Scientist: The target is the DUF4254 domain-containing protein from Nocardia, possibly just one domain of it: MYTVTAMSATTPFPSCEELLSAVRGHRISAHPLTGLAREFGRMHRRQLHLDEPADRRHRNALIRRVDEWVANHLPPPHPASTLHPESMGTVIDRLAETQVLAFHLLMTIEPSHPSVHKAWYQLAELRDNYTDLTTAVTHRALRLPCTPIP

The starting minibinder is: MSKKESLLDLLIKLAKEGEKGNLDEAIKEIKKVLNSDDDDDDDDEEDRKAAKKMLKYLEALKKQQ

Backbone model:
């Protein structure tokens, strides 16, 4: 029997902290999305360090894997919920890309340069937006675009 | 209870706090973390380098006030 405190249901999503720690390559939680976040981080760092063109197929494959996890682990959305314009895979990809850039700039250019602050401020906004998004999805106020299960 | 904030999460928070002009508190928080860890977090040495650079940024901003 599991009826102790239904009012404080935990979200099925990892915290933004867990995702961003995984993107950095730190110790990750068992949550499958943190593993994918780690792969996003490796991909974006490789592109940045090796000056390689964006690998759209690899990026899209990671996005699809996130969206498939979401489709398999959330209840069907309520038809009246508001549709968020980006899939969870797209959101995590943007978080990872922005964090990789923010660290790169902080470590390679003058810390007082406006681009450093701009990148870190953007990362902070994306963190807050992710937290709001997962809360809204957990409470079924928003729904995510979903990829059909193959 | 209160959970220990990761260095990464602190850096993100301080970027917003610095914009709002709360520089003395931001500098205090980052110095506290840099001086007081770290029993299980030896894998964050690049994050510690980033934190030291963020501290220099915040201190430079404070001098301009």
């Amino acid at each position: 029997m599991y009826t102790v405190t239904a009012m404080s249901a935990t979200t099925p999503f990892p915290s933004c902290e867990e995702l961003l720690s995984a993107v950095r390559g730190h110790r990750i939680s068992a949550h499958p999305l943190t593993g994918l976040a780690r792969e996003f981080g490796r991909m974006h760092r490789r592109q940045l360090h090796l000056d390689e063109p964006a690998d759209r197929r690899h990026r899209n494959a990671l996005i699809r894997r996130v969206d498939e996890w979401v489709a398999n682990h959330l209840p069907p959305p309520h038809p009246a919920s508001t549709l968020h314009p980006e899939s969870m895979g797209t959101v995590i990809d943007r978080l990872a890309e922005t964090q990789v850039l923010a660290f790169h700039l902080l470590m390679t250019i003058e810390p007082s340069h406006p681009s450093v602050h701009k990148a870190w401020y953007q990362l902070a906004e994306l963190r807050d937006n992710y937290t709001d998004l997962t809360t809204a999805v957990t409470h079924r106020a928003l729904r995510l675009p979903c990829t059909p299960i193959p | 209870m209160s959970k220990k904030e990761s260095l990464l999460d602190l850096l993100i928070k301080l970027a917003k706090e610095g914009e709002k002009g709360n520089l003395d508190e931001a500098i205090k928080e980052i110095k506290k973390v840099l001086n007081s860890d770290d029993d299980d977090d030896d894998d964050d040495e690049e994050d510690r380098k980033a934190a030291k650079k963020m501290l220099k940024y915040l201190e430079a901003l404070k001098k301009q006030q």

Colleague: Every structure and outcome here is a computed prediction, with no experimental confirmation.

Scientist: In the first trial, is the binder's K53S variant predicted to hold the target as well as before?

Colleague: No, it holds less well. K53, on binder helix 3, lies against target L106 and M107, while serine reaches only L106. Lysine's long carbon stretch probably helps cover this greasy patch.

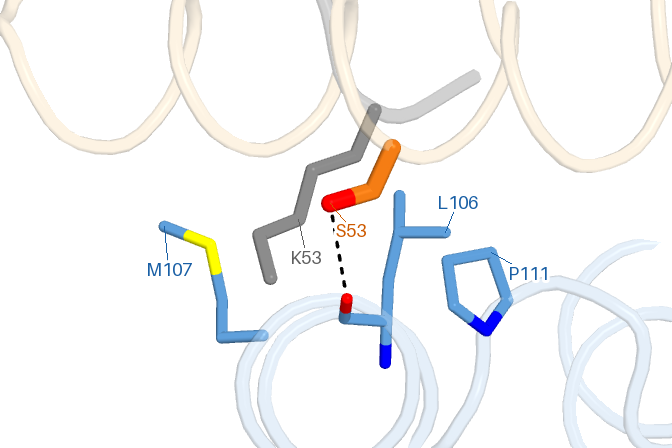
K53S beside target L106, M107 and P111, with the old side chain gray, the new one orange and target residues blue. Throughout, dashed lines are the polar contacts of just the one model drawn; the text follows the consensus of the predictions, so the two can differ.

Scientist: Is D40R an upgrade?

Colleague: More of a sidegrade, by prediction. Neither side chain makes steady target contact from this binder loop, which may be why reversing the charge matters little.

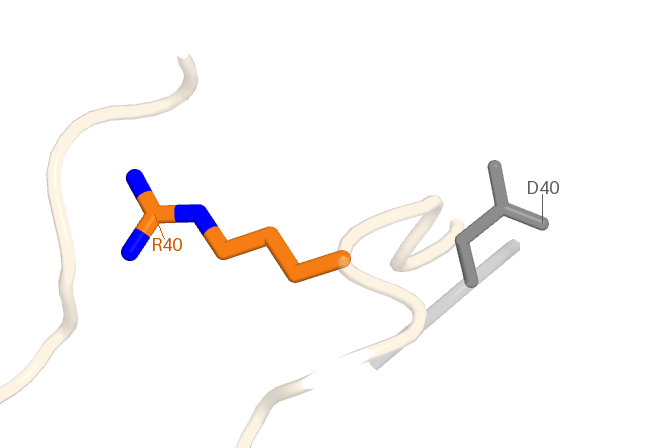
D40R, with the old binder laid onto the new pose and no target residue close enough to draw.

Scientist: Tighter or looser predicted binding after E46S?

Colleague: Neither, really. On helix 3, glutamate only grazes target R24. Serine hydrogen-bonds to it without evident benefit, so the starting design remains the current lead.

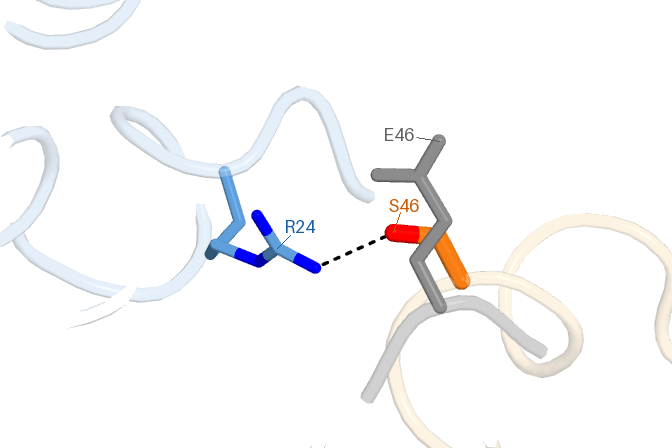
E46S beside target R24.

Scientist: Does the modelled grip survive L8E, L11K, K53R and Y57R together?

Colleague: No, it is far weaker, with no reliable pose. The binder's leucines had covered target L20, F103 and W120, and its Y57 had rested on P111. Charges probably suit those nonpolar surfaces poorly, but no single edit can be blamed.

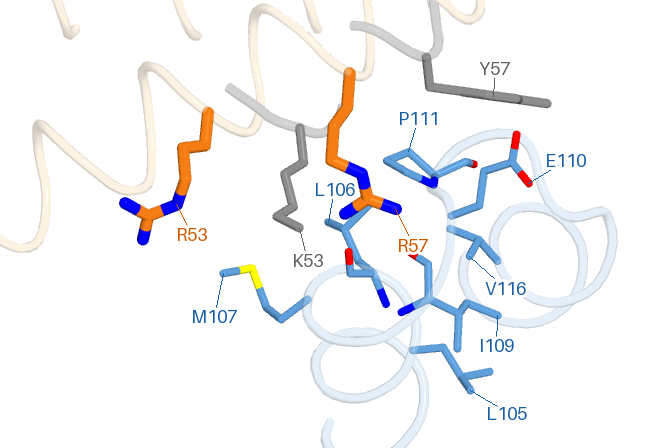
Y57R and K53R laid onto the earlier pose, near target L106, M107, P111 and V116.

Scientist: Is E19Q an upgrade?

Colleague: Yes, a predicted upgrade, and it becomes the current lead. Both side chains pack from helix 1 against target Y121, and binder M54 now reaches target L106. A neutral amide may sit more comfortably against the ring, though the contacts explain little.

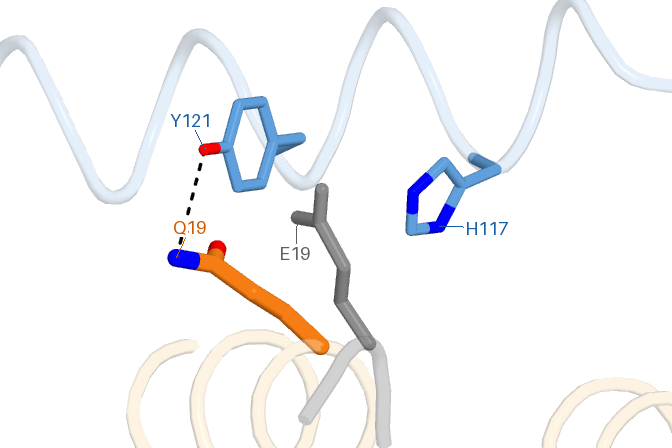
E19Q beside target H117 and Y121.

Scientist: Tighter or looser with E46D added?

Colleague: Neither, in the prediction. Glutamate brushes target R24 and M107, and the shorter aspartate only R24, so there seems little to lose.

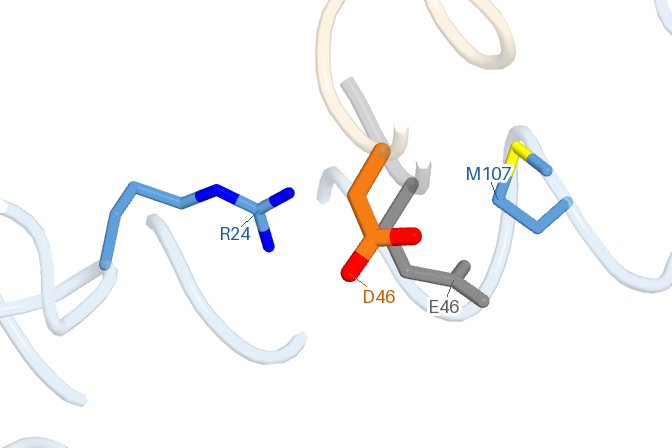
E46D near target R24 and M107.

Scientist: Does the D43H variant hold on as well as the current lead?

Colleague: Yes, just as well, as modelled. Histidine in the binder's loop packs against target H26, which aspartate only skims. That brings no clear gain, and the edit is left behind.

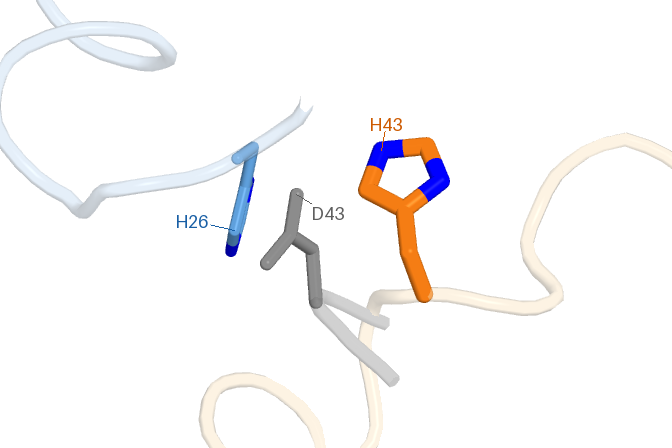
D43H beside target H26, with the old binder laid onto the new pose.

Scientist: Would Y57M count as an upgrade?

Colleague: Yes, the prediction makes it the current lead. On helix 3, methionine keeps tyrosine's packing on target V116 and H117 but gives up P111 and a hydrogen bond to H117. That histidine now meets binder L61 and bonds to binder A15's backbone. A slimmer, flexible side chain may let the helices settle around it.

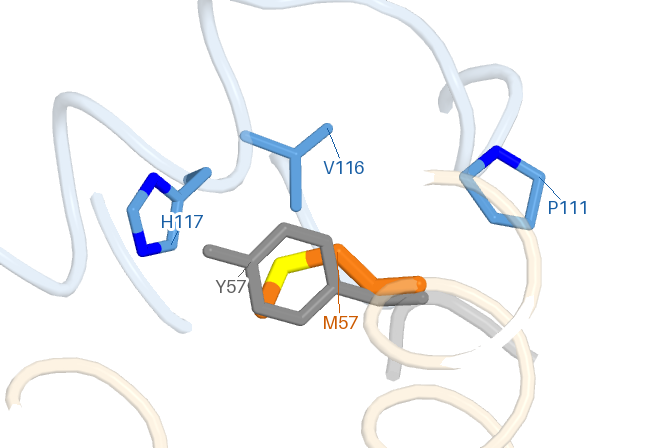
Y57M beside target P111, V116 and H117.

Scientist: Is binding expected to tighten or loosen with K16R?

Colleague: Neither, so lysine stays. Both form a salt bridge from helix 1 to target D128. Arginine adds a hydrogen bond to target A124's backbone and loses packing on Y121, which suggests the shared positive charge matters more.

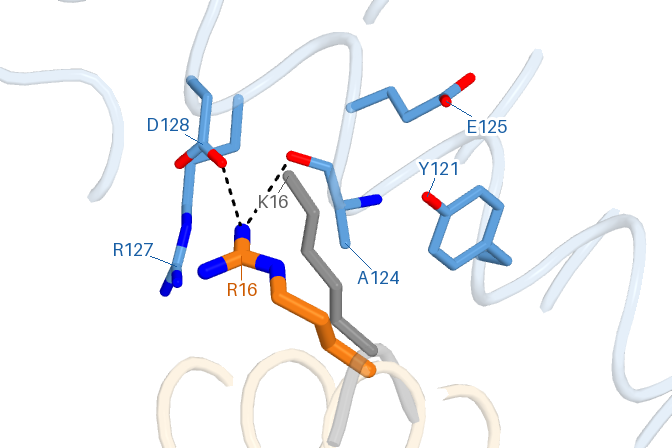
K16R near target Y121, A124 and D128.

Scientist: With L8F, Q19N, E46R and K53E, does the binder hold on as before?

Colleague: No, its predicted hold is far poorer. Binder F8 leaves target L20 and reaches R24 and W120, N19 loses a hydrogen bond to target H117, and E53 loses target M107. The pose shifts, and binder D9's salt bridge to target R127 breaks. The bulky ring may be responsible, but the edits can't be separated.

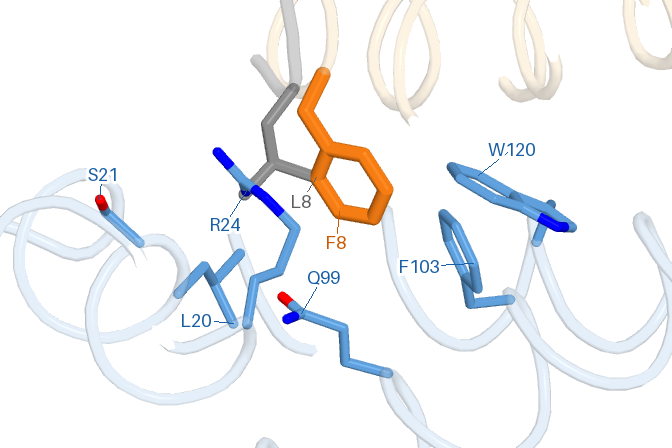
L8F among target L20, R24, Q99, F103 and W120.

Scientist: Is D47K an upgrade?

Colleague: No, a predicted downgrade. Aspartate on helix 3 forms a salt bridge with target R24 and a hydrogen bond with H26. Lysine merely packs on H26, and its positive charge is probably unwelcome near the arginine.

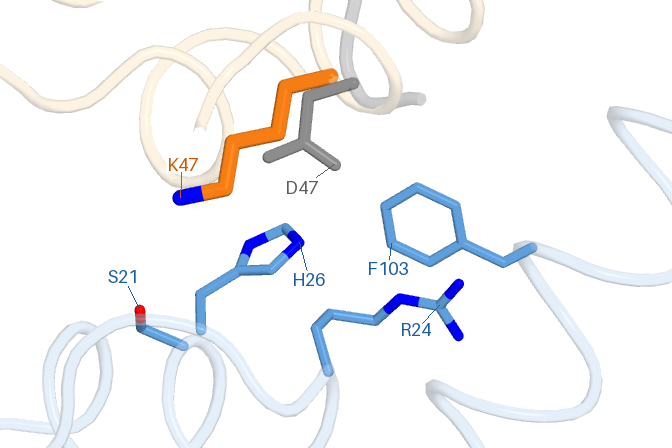
D47K near target R24 and H26.

Scientist: Tighter or looser after L8N, L11F, G18V and A50G?

Colleague: Tighter, by prediction, and all four enter the current lead. On helix 1, N8 gives up leucine's contact with target F103 but hydrogen-bonds to Q99 and the L20 backbone. Binder F11 keeps target W120 and adds L106, while V18 packs on target H117, which glycine hardly reached. On helix 3, G50 lets go of target F103, now covered by binder L7. The credit belongs to the set.

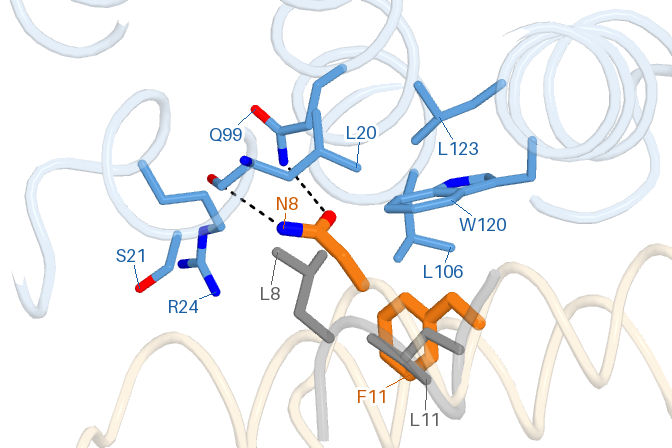
L8N and L11F near target L20, Q99, L106 and W120.

Scientist: Does the hold persist with A15L, K16D, K49Y and K53F?

Colleague: No, it is predicted to be much weaker, and the pose becomes uncertain. Binder A15 had nestled against target W120 and Y121, where leucine might not fit. Aspartate at 16 would face target D128 with like charge, and rings replace the lysines on target M107. Any of these could contribute.

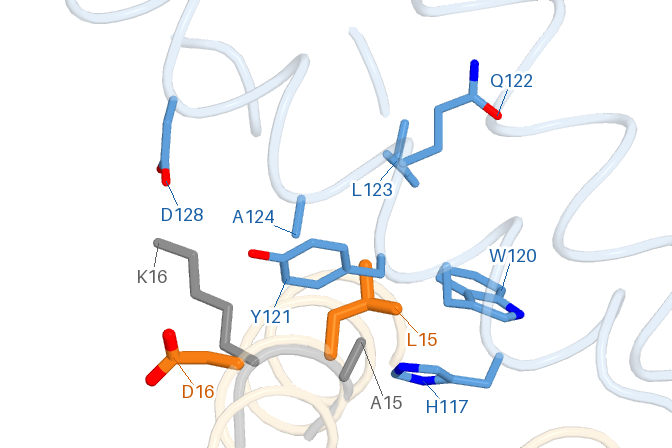
A15L and K16D laid onto the earlier pose, near target W120, Y121 and D128.

Scientist: Is I12V an upgrade?

Colleague: No, a large predicted downgrade. Isoleucine on helix 1 packs against target L123, A124 and R127. Valine, one carbon shorter, misses R127, and binder L7 loses target R24 and F103. Filling this spot completely seems to help seat the helix.

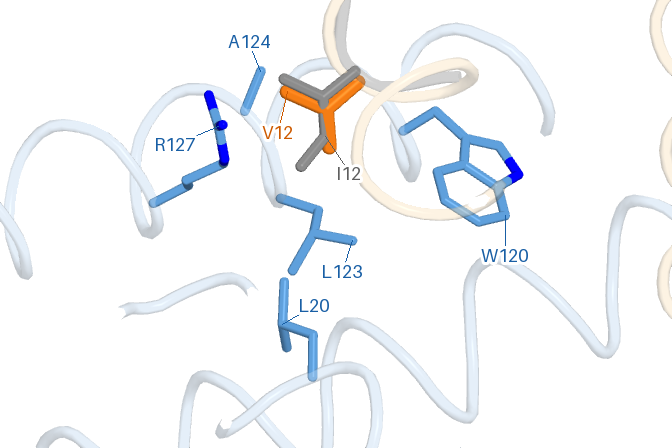
I12V among target W120, L123, A124 and R127.

Scientist: Tighter or looser with N8I, F11L, E46D and G50A?

Colleague: Neither, as computed, so the current lead stands. Binder I8 packs on target L20 and R24 without asparagine's hydrogen bonds, and D46 loses the salt bridge that E46 now makes with R24. Binder L11 and A50 return to target F103 as L7 leaves it. These look like alternative ways to cover one surface.

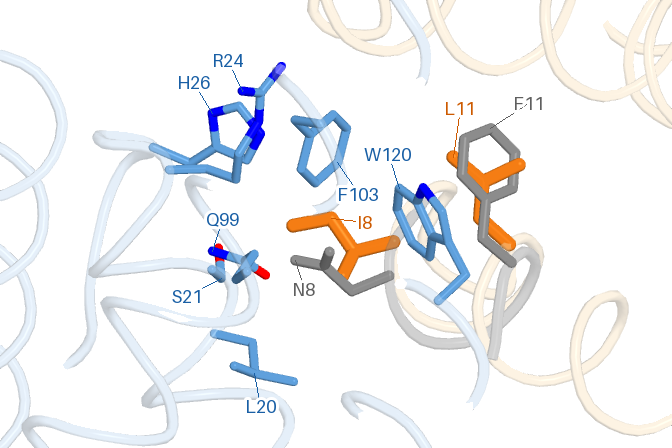
N8I and F11L near target L20, R24, F103 and W120.

Scientist: Does the M54T variant keep its hold?

Colleague: No, the modelled hold is far weaker. Methionine stretches from helix 3 to target L106 and W120, whereas threonine scarcely reaches L106. Binder L7 loses its packing too. A short, polar side chain probably leaves this hydrophobic space underfilled.

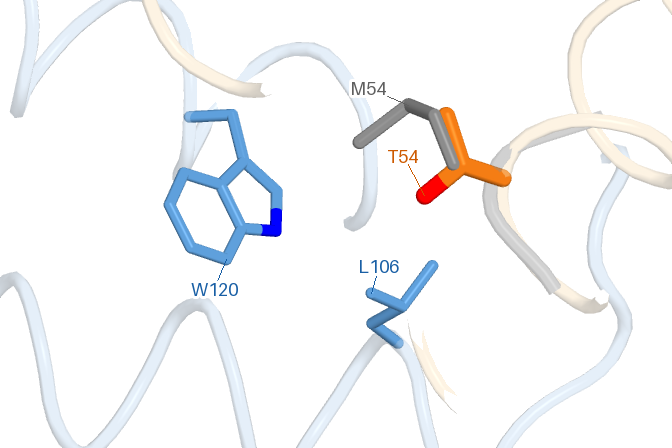
M54T beside target L106 and W120.

Scientist: Do D9E, D44P, E46G and M57L make an upgrade?

Colleague: No, a steep predicted downgrade. Binder P44 loses a hydrogen bond to target H26, G46 loses R24 and F103, and L57 loses H117. Binder E9 gains a salt bridge to target R127 but lies near the like-charged E17. The losses plausibly add up, though none is isolated.

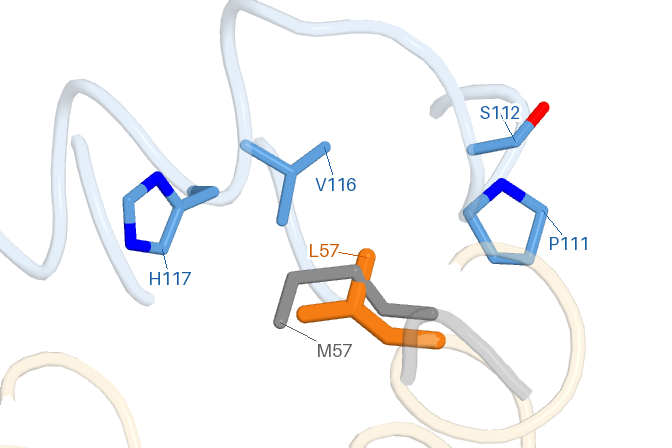
M57L near target P111, V116 and H117.

Scientist: Tighter or looser after I12E?

Colleague: Far looser, in the prediction. Glutamate abandons target L123, A124 and R127 and lies against E17 instead, with no salt bridge to the arginine. As with valine, losing isoleucine's nonpolar fit is the likely cause.

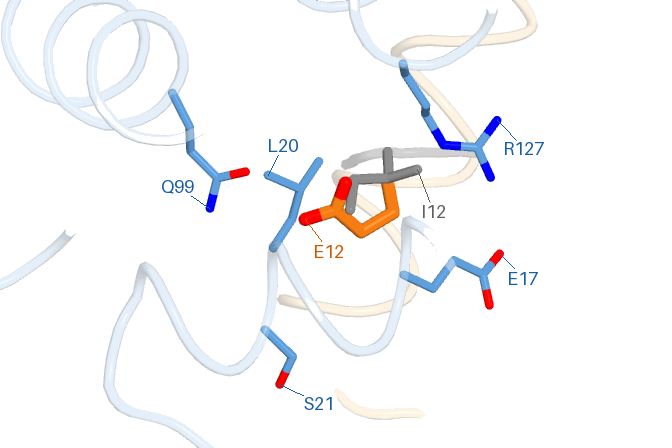
I12E near target E17, L20 and R127, with the old binder laid onto the new pose.

Scientist: Which design is best overall?

Colleague: The one carrying L8N, L11F, G18V, E19Q, A50G and Y57M, which is predicted to bind far better than the start, with a confident interface: MSKKESLNDLFIKLAKEVQKGNLDEAIKEIKKVLNSDDDDDDDDEEDRKGAKKMLKMLEALKKQQ

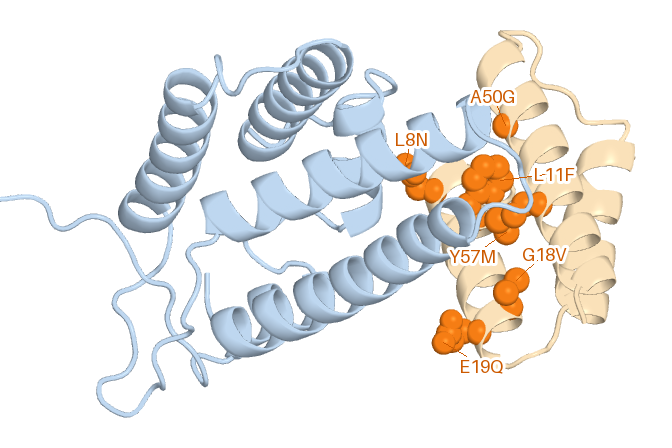
The final complex, with the target pale blue, the binder pale orange and side chains that differ from the start as orange spheres.

Scientist: So what does this target want from a binder?

Colleague: The predictions favor well-fitted nonpolar packing from helices 1 and 3. That means isoleucine at binder position 12 against target L123, A124 and R127, and methionine at 54 against L106 and W120. Methionine beats tyrosine at 57, near target V116 and H117, and lysine beats serine at 53, over L106 and M107. Leucine or phenylalanine serves at 11, depending on its neighbors, and 8 accommodates leucine, isoleucine or a hydrogen-bonding asparagine.

Around that core, they favor glutamine at 19 by target Y121, a positive charge at 16 facing D128, and aspartate at 47 facing R24. The substitutions tried alone at 40, 43 and 46 change little. Avoid shortening 12, 53 or 54, putting an acid at 12, or making 47 positive. Charges at 8 and 11 and bulk at 15 also look risky, though that evidence comes only from combined edits.